# An antibody Fv against a three-helix bundle domain

The surface covered by this antibody consists of arginine-rich helices, a patch of hydrophobic side chains and a connecting loop. It belongs to a three-helix bundle dimerization domain-containing protein from Actinomycetospora, and the sequence used here may be just one domain of that protein.

Target: MGGFSQQSANALHDVAERLVSRYGAHDDGRAAQIRRTVDAEAERFQDASVHAFVPILVERAVRGRLETGPRPDEVA

Starting Fv: VH: QVQLVESGPEMRKPGESLKISCKTSGYNFKHNSIAWVRQLPGKGLQWMGIISPLLGLTRYHPSVQGHVTMSTDSSLTTAYLQWSSLKASDTGIYYCARDSDYGDEDIVFDSWGQGTLVTVSS VL: DIQLTQSPDSLAVSLGERATINCKSSQSLLYSYSKKNLLAWYQHKSGQPPKLLFFWASTRASGVSDRFSGSGSGTDFTLTIDNLQAEDVALYYCQHSYEGSINFGQGTKLEIK

Here is the predicted structure of the unmutated complex.
């Protein structure tokens, strides 16, 4: 969440916790991975050019990874 | 195939309420945000807002913030746009549009409804 | 807020010729992380919903004829329609989603000369 305003960081935290609630399966390890994935995806959007849509964009990206795995352009 | 089918034309008087719908099919409703885009008489396309069905995240264009409400019903795979009090200046065509699977850092609309004509006059 | 200005506002082009539509943004649309230009093009025919033509400035959407091409980078973008056909009569819009808003250009009307 570095580089974001307090409002944006709070919104991303809420996204992370909502995704944990839906995909975390009451498993601390899974929850921690979801939170790390939110943080990793959020780094793609730290440029101010997209800030207002960051919660929606991060939700879209993380949900995709949790249901279908890493996107092809992210695999080495 | 992805389809977005909007509710039919509406005629209303100023001050009346209205809720129009966008029924989706051919994809998992919770996977994509839905936007509303309008075309007022003699004008181009204007984005009104976007809603994520999964988490209920919303963003409204400032010009319609507080004037319209977006919502979804995942059990019906349907998005809604609602006015509590219509104005004559709301007359126009209202499109729902699906945020694409393509996007990385952008929002791009790959599927659109056929449009709902809303006419508001005395 | 990033403004998109299209030019011309309207144009008429003879069948079989090339139409060129420009879109200029008030700020760069090149996203530093992905190196993609975050600009889309739409075709809007009378009585039909808009249709996505290109995203990332030059990537063709599914079902779009290879007579259409998108190009440009940064602040200057071009939609080109080669071998113009009657069915290409439409309004054309560019669009971005930068800085908290989704903005369309004002539209360019394309007609047959």
């Amino acid at each position: 969440m570095g580089g974001f305003s307090q409002q944006s960081a709070n919104a991303l935290h809420d996204v992370a916790e909502r995704l944990v609630s839906r995909y975390g399966a009451h498993d601390d390890g899974r929850a921690a991975q979801i939170r790390r994935t939110v943080d990793a995806e959020a780094e793609r959007f730290q440029d101010a050019s997209v800030h207002a849509f960051v919660p929606i964009l991060v939700e879209r990206a993380v949900r995709g990874r949790l249901e279908t795995g890493p996107r092809p352009d992210e695999v080495a | 195939q992805v389809q977005l089918v909007e509710s039919g034309p509406e005629m209303r008087k100023p001050g009346e309420s209205l809720k129009i719908s966008c029924k989706t099919s051919g994809y998992n409703f919770k996977h994509n945000s839905i936007a509303w885009v309008r075309q007022l008489p003699g004008k181009g396309l204007q984005w009104m807002g976007i809603i994520s069905p999964l988490l209920g995240l919303t963003r409204y264009h400032p010009s319609v913030q507080g004037h319209v409400t977006m919502s979804t019903d995942s059990s019906l795979t349907t998005a809604y746009l609602q006015w509590s009090s219509l104005k004559a200046s709301d007359t126009g065509i209202y499109y729902c549009a699906r945020d694409s699977d393509y996007g990385d850092e952008d929002i791009v609309f790959d599927s659109w409804g056929q449009g709902t004509l809303v006419t508001v006059s005395s | 807020d990033i403004q998109l200005t299209q030019s011309p506002d309207s144009l008429a082009v003879s069948l079989g010729e090339r139409a060129t539509i420009n879109c200029k943004s008030s700020q760069s649309l090149l996203y530093s992380y992905s190196k993609k230009n975050l600009l889309a093009w739409y075709q809007h025919k009378s009585g039909q919903p808009p249709k996505l033509l290109f995203f990332w400035a030059s990537t063709r959407a599914s079902g779009v004829s290879d007579r259409f091409s998108g190009s440009g980078s940064g602040t200057d973008f071009t939609l080109t329609i080669d071998n113009l056909q009657a069915e290409d009569v439409a309004l054309y819009y560019c669009q971005h989603s930068y800085e908290g808003s989704i903005n369309f250009g004002q539209g360019t009307k394309l007609e047959i000369k």

Binder residues are marked HC (heavy chain) or LC (light chain), and unmarked residues belong to the target. Numbering runs sequentially along each chain. All structures and binding effects here are model predictions, not experimental findings. Each variant is built on and compared with the reference, the best design so far.

## The heavy-chain loops and CDR-L3

HC Leu55Asp replaces a CDR-H2 leucine that lies against Val15, Arg18, Leu19, Arg22 and Glu59 and makes a backbone hydrogen bond to Arg18. The predicted outcome is a less stable complex, so the starting design remains the reference. The variant has no reliably modelled binding position. Although two arginines are nearby, the site probably favors a nonpolar group that can cover their aliphatic stems and Leu19.

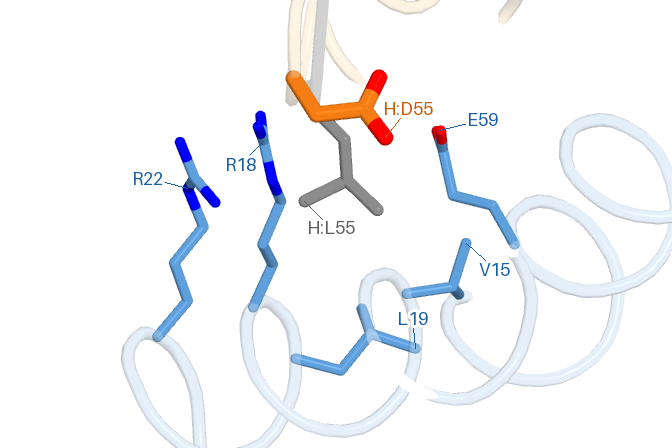
HC Leu55Asp laid onto the reference pose near Val15, Arg18, Leu19, Arg22 and Glu59, with the old side chain gray, the new one orange and target residues blue. The close-ups each come from a single predicted structure, whose polar contacts are dashed; a bond that most other predictions lack is treated as absent in the text.

HC Ile50Leu moves the branch point of a CDR-H2 side chain that rests on Phe53. In the model, the variant binds about as well as the reference, and it is not kept. Leucine retains Phe53 and reaches Ile56, while HC Ile107 gains contact with Leu57 and LC Tyr98 loses Val50. These gains and losses may roughly cancel.

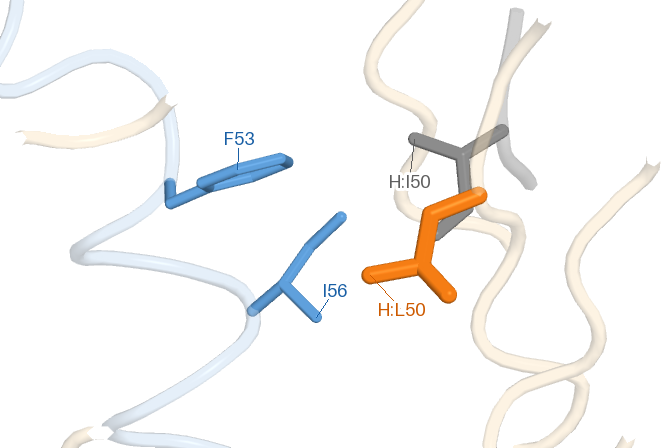
HC Ile50Leu beside Phe53 and Ile56.

HC Ser100Phe puts a ring in place of a CDR-H3 serine that only grazes Arg60. This mutation is expected to leave the complex essentially unchanged, and the reference stands. The ring makes little more contact than serine, which probably explains the result. Nearby, HC Asp101 and HC Asp104 gain salt bridges to Arg60, but the latter gives up its bridge to Arg44.

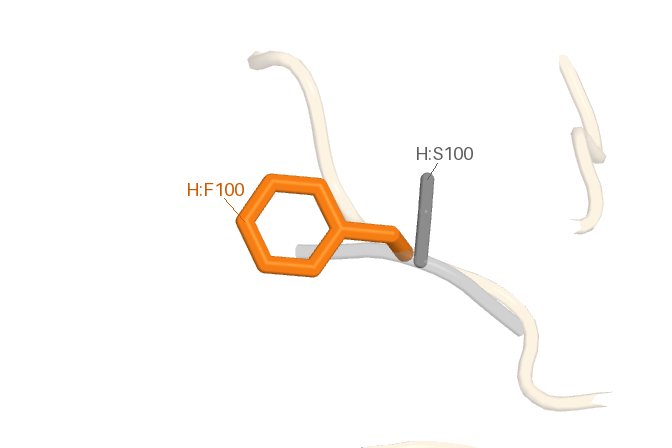
HC Ser100Phe, with no target residue close enough to be drawn.

LC Glu99Gly removes the side chain of a CDR-L3 residue that leans on Ser49 and shares a backbone-to-backbone hydrogen bond with it. With this mutation engineered in, the Fv is predicted to be a tighter partner, and it becomes the reference. The backbone bond survives, but the Ser49 packing goes, as do the salt bridge from HC Asp104 to Arg44 and the hydrogen bond from LC Ser32 to Asp47. These losses do not explain the improvement, though glycine may let the loop relax.

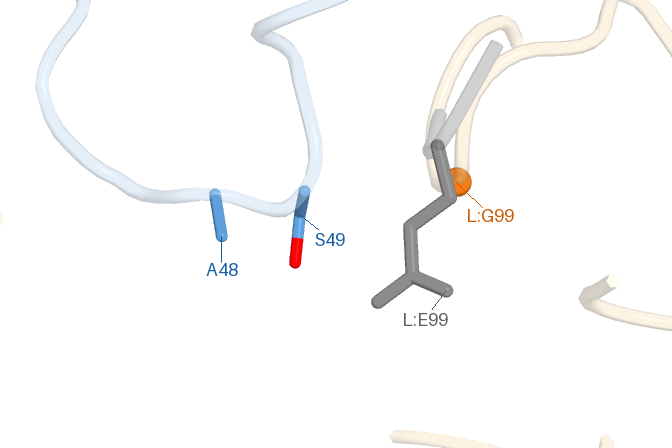
LC Glu99Gly beside Ala48 and Ser49.

## The heavy chain and the target's arginines

HC Ser100Leu and HC Ile107Val together alter CDR-H3, where the serine skims Arg60 and the isoleucine sits against Phe53. When both are introduced, the computed complex is far weaker, and the pair is dropped. No dependable structure emerges. Shortening the isoleucine may loosen the packing around Phe53, but the effects of the two mutations cannot be separated.

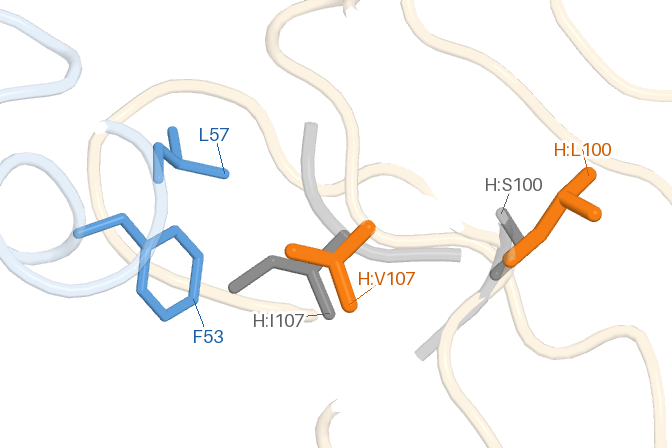
HC Ile107Val and HC Ser100Leu, shown with Phe53 and Leu57.

HC Leu55Phe enlarges the leucine that covers Val15, Arg18, Leu19, Arg22 and Glu59. The variant is predicted to be about as able to bind as the reference and is not adopted. Phenylalanine keeps the backbone bond to Arg18 and all the packing except that with Val15, and HC Asp104 regains its bridge to Arg44. Set beside the aspartate result, this suggests that nonpolar character matters more here than exact shape.

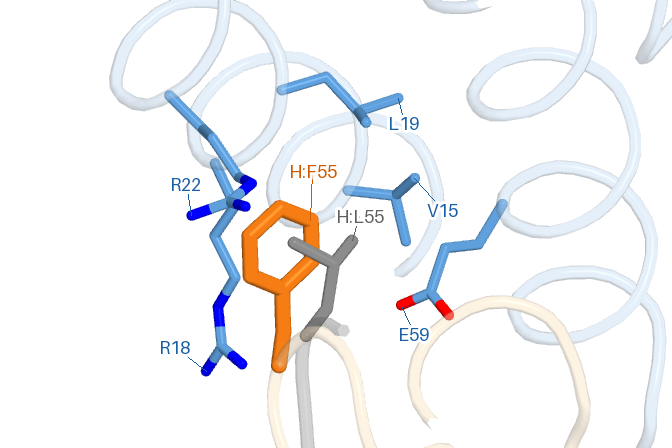
HC Leu55Phe among Val15, Arg18, Leu19, Arg22 and Glu59.

HC Asp99Glu lengthens a CDR-H3 side chain that forms a salt bridge with Arg60. The computed effect is to destabilize the complex, so the reference keeps aspartate. The model cannot place this variant with confidence. Since the charge is conserved, the extra methylene may fit poorly in the interface as this reference arranges it.

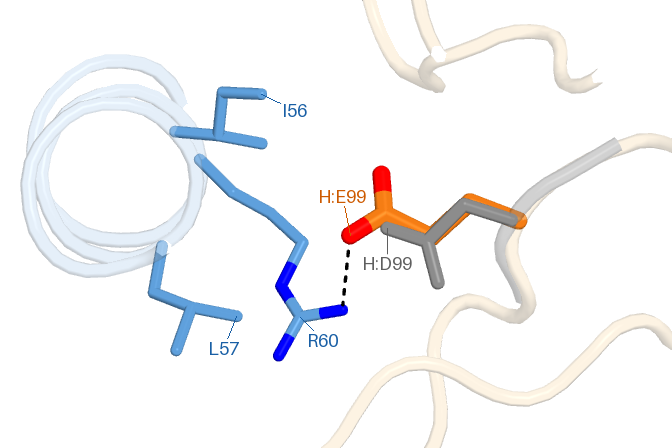
HC Asp99Glu near Ile56, Leu57 and Arg60.

HC Leu54Tyr changes a CDR-H2 leucine that touches Arg22, Glu59 and Arg63 and makes a backbone hydrogen bond to Arg22. The variant is modelled as a compromised binder and is set aside. Its contacts are too uncertain to read, but a long, rigid ring may be hard to accommodate among these charged side chains.

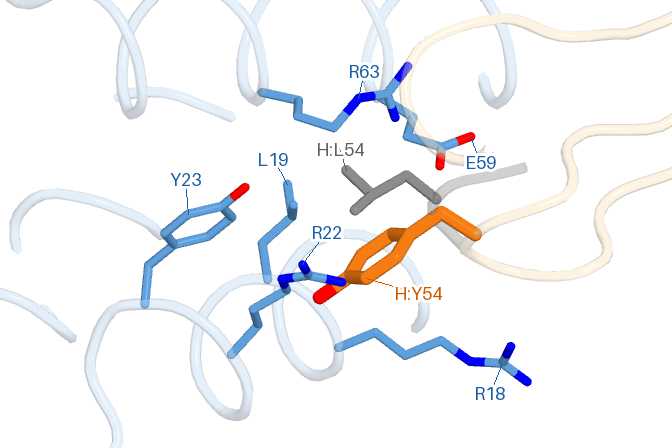
HC Leu54Tyr with Arg18, Leu19, Arg22, Tyr23, Glu59 and Arg63.

## The target loop and Phe53

LC Tyr98Trp and LC Gly100Leu both add bulk to CDR-L3. The tyrosine lies on Ser49 and Val50, while the glycine only brushes Ser49, Ala52 and Phe53. The pair is expected to strengthen the complex greatly, and this variant becomes the reference.

Tryptophan meets Ala48 and His51, and leucine takes over Val50, which LC Tyr31 releases. The heavy chain adjusts too. HC Asp104 packs against Arg44 and bridges to it, a backbone bond to Arg60 passes from HC Asp104 to HC Ser100, and HC Leu54 loses its packing with Arg22. Fuller nonpolar coverage of the target loop is a plausible cause, although neither mutation can be credited alone.

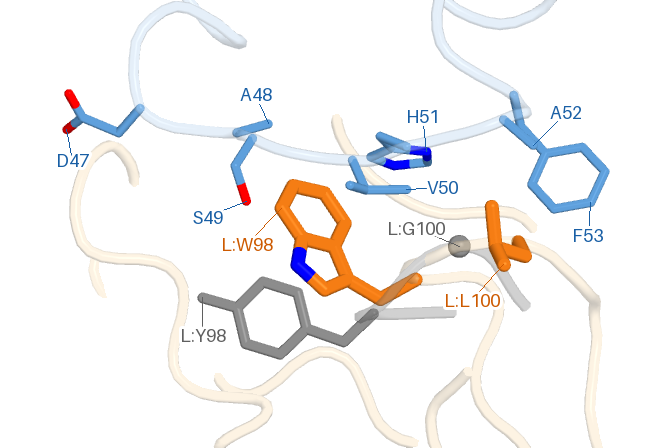
LC Tyr98Trp and LC Gly100Leu along the target segment from Asp47 to Phe53.

LC Gly99Tyr and LC Ser101Asn alter the neighboring positions. In the current reference the glycine shares a backbone hydrogen bond with Ala52, and the serine has only marginal contact with Phe53. If both are built in, the target is predicted to find a looser partner, so neither is retained. The new residues make much the same contacts as the old, but LC Leu100 leaves Val50 and HC Glu105 loses a backbone bond to His51. The larger side chains may shift the loop.

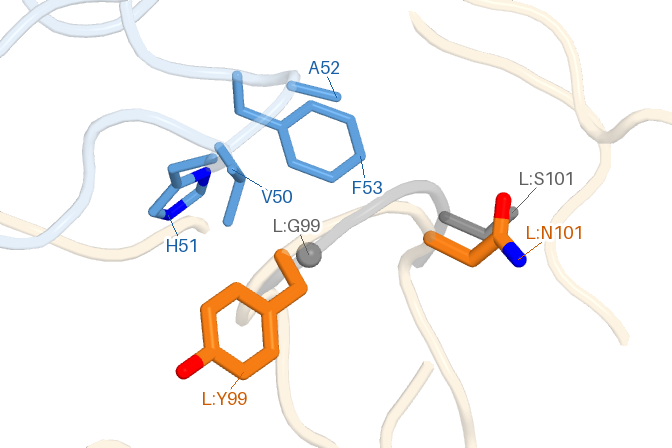
LC Gly99Tyr and LC Ser101Asn near Val50, His51, Ala52 and Phe53.

HC Asp104Gly and LC Tyr31Arg change two partners of Arg44. The aspartate bridges to Arg44 and Arg71, while the CDR-L1 tyrosine bonds to the Arg44 backbone and lies across Arg44, Asp47 and Ala48. When the two are introduced, the modelled complex is weaker, and the reference is unchanged.

The new arginine keeps the backbone bond and pairs with Asp47, and the glycine makes a backbone bond to Arg60. However, the tyrosine's packing and the aspartate's bridges disappear, along with other contacts including the bridge from HC Glu105 to Arg44. A poorer hold on Arg44 is a likely cost, to which either mutation could contribute.

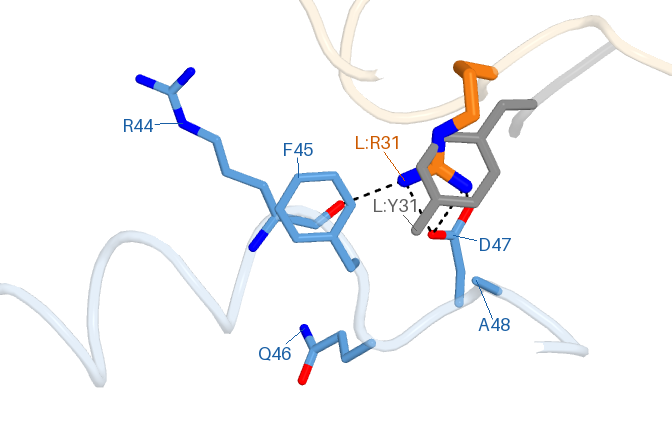
LC Tyr31Arg beside Arg44, Phe45, Gln46, Asp47 and Ala48.

HC Arg59Met and LC Ile102Phe replace two side chains that press on Phe53. The variant is predicted to be far less able to bind and is discarded. Methionine contacts Ala52, Pro55 and Ile56, and the new phenylalanine still touches Phe53. Farther away, LC Tyr31 loses its packing with Arg44 and Asp47, and HC Glu105 its backbone bond to His51. One or both mutations may disturb how the Fv sits on the target.

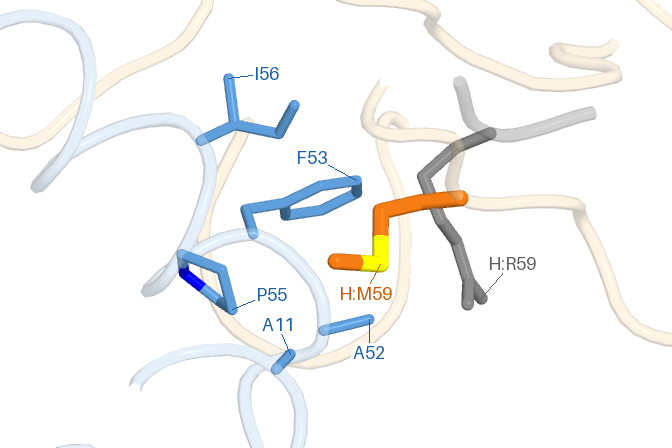
HC Arg59Met with Ala11, Ala52, Phe53, Pro55 and Ile56.

## The helix bearing Arg60 and Arg63

HC His31Tyr replaces a CDR-H1 histidine that nestles against Arg63 and Glu67 and hydrogen-bonds to both. The predicted outcome is a severely destabilized complex, so histidine stays. No trustworthy binding geometry is found. Tyrosine probably cannot reproduce the hydrogen bonding of the compact imidazole ring.

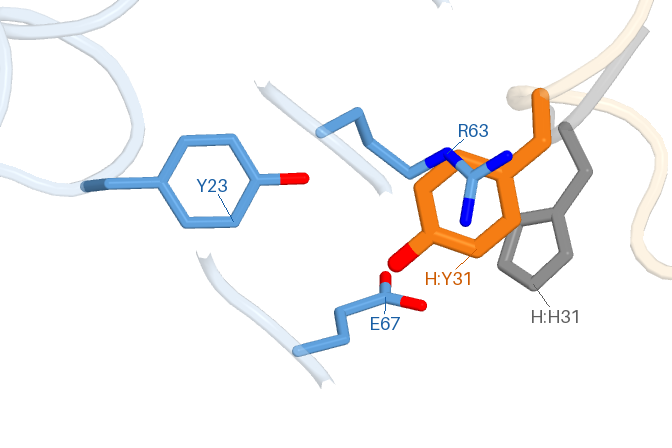
HC His31Tyr laid onto the reference pose near Tyr23, Arg63 and Glu67.

HC Asp99Glu is now made in the current reference, where the aspartate still pairs with Arg60. The variant behaves in the model as an improved binder and becomes the reference. Glutamate keeps the salt bridge and also packs against Arg60, while HC Ile107 reaches Leu57. Hydrogen bonds from HC Glu105 to His51, HC Asp106 to Arg60 and LC Ser32 to Asp47 are lost.

The same mutation is unfavorable in the earlier reference, which differs only at LC positions 98 and 100. The remodelled CDR-L3 may therefore seat the target in a way that suits the longer acid.

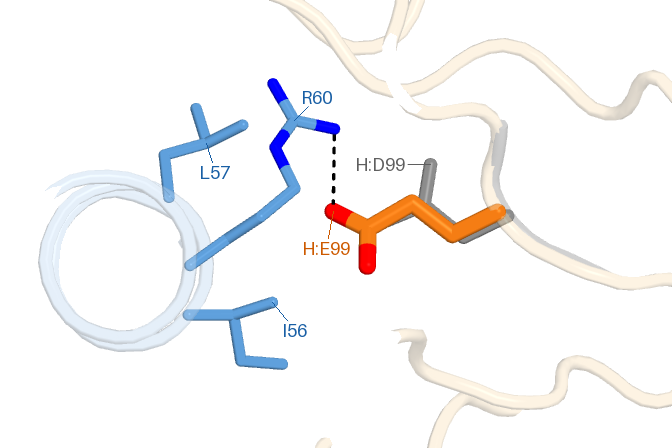
HC Asp99Glu near Ile56, Leu57 and Arg60.

## CDR-L1 beside Asp47

LC Tyr31Phe removes the hydroxyl from a tyrosine that now covers Arg44, Asp47 and Ala48 and hydrogen-bonds to their backbone. The mutation is expected to weaken the complex greatly and is not carried forward. The bound arrangement is uncertain, but because only the hydroxyl differs, its hydrogen bonds are the likely missing ingredient.

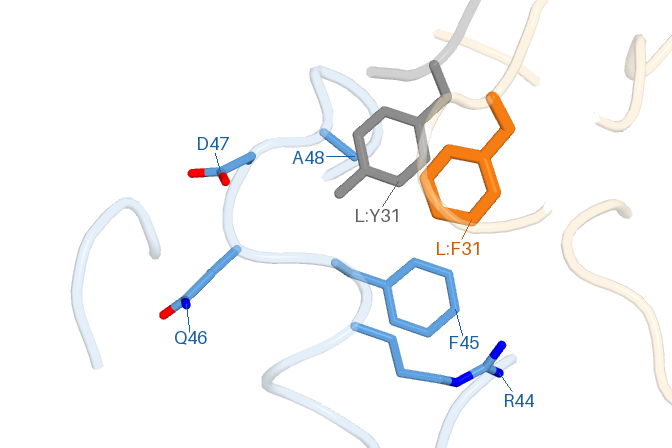
LC Tyr31Phe beside the target segment from Arg44 to Ala48.

LC Ser32Lys puts a positive charge in place of a serine that lightly touches Asp47. With lysine engineered in, the Fv is predicted to be a looser partner, and serine is retained. Lysine finds no lasting contact with the target, while HC Glu105 loses packing with Arg44 and LC Tyr31 with Ala48. The flexible side chain may unsettle its neighbors without earning a salt bridge in return.

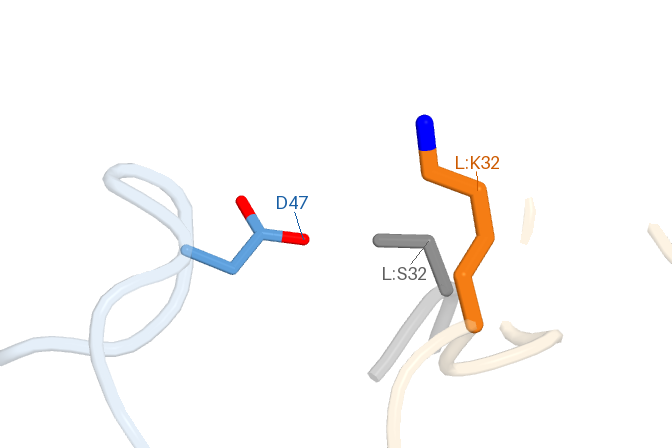
LC Ser32Lys near Asp47.

## The interface as a whole

The best design carries HC Asp99Glu, LC Tyr98Trp, LC Glu99Gly and LC Gly100Leu. It is predicted to bind far better than the starting Fv, although confidence in its modelled interface is only moderate.

Final Fv: VH: QVQLVESGPEMRKPGESLKISCKTSGYNFKHNSIAWVRQLPGKGLQWMGIISPLLGLTRYHPSVQGHVTMSTDSSLTTAYLQWSSLKASDTGIYYCARESDYGDEDIVFDSWGQGTLVTVSS VL: DIQLTQSPDSLAVSLGERATINCKSSQSLLYSYSKKNLLAWYQHKSGQPPKLLFFWASTRASGVSDRFSGSGSGTDFTLTIDNLQAEDVALYYCQHSWGLSINFGQGTKLEIK

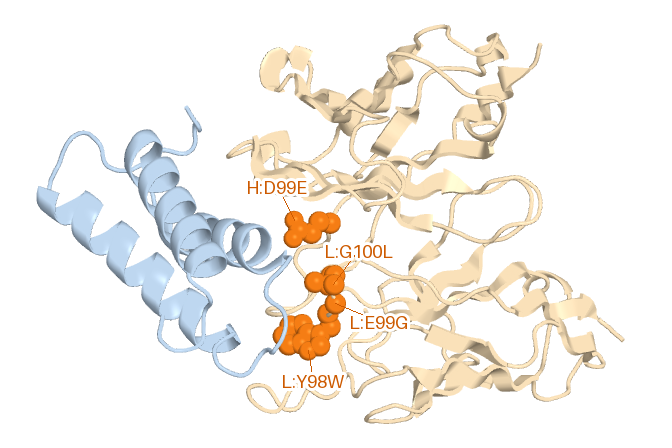
The whole final complex, with the target pale blue, the binder pale orange and side chains that differ from the start as orange spheres.

Along the target's helices, the predictions favor a nonpolar side chain at HC position 55, either leucine or phenylalanine, with leucine at HC position 54 and histidine at HC position 31 for Arg63 and Glu67. Arg60 pairs with an acid at HC position 99, where glutamate is preferred only alongside the bulkier CDR-L3. Phe53 is best left among HC Trp47, HC Ile50, HC Arg59, HC Ile107 and LC Ile102, though leucine is tolerated at HC position 50.

At the target loop, the predictions favor the combination of LC Trp98, LC Gly99 and LC Leu100, two large nonpolar side chains flanking a glycine. They also favor the hydroxyl of LC Tyr31 against the target backbone, with the acids HC Asp104 and HC Glu105 kept beside Arg44.

The predictions argue against aspartate at HC position 55, tyrosine at HC positions 31 and 54, phenylalanine at LC position 31 and lysine at LC position 32. They also discourage extensive repacking around Phe53, although that evidence comes from paired mutations. On this surface, a nearby opposite charge is not reason enough to introduce a charged side chain.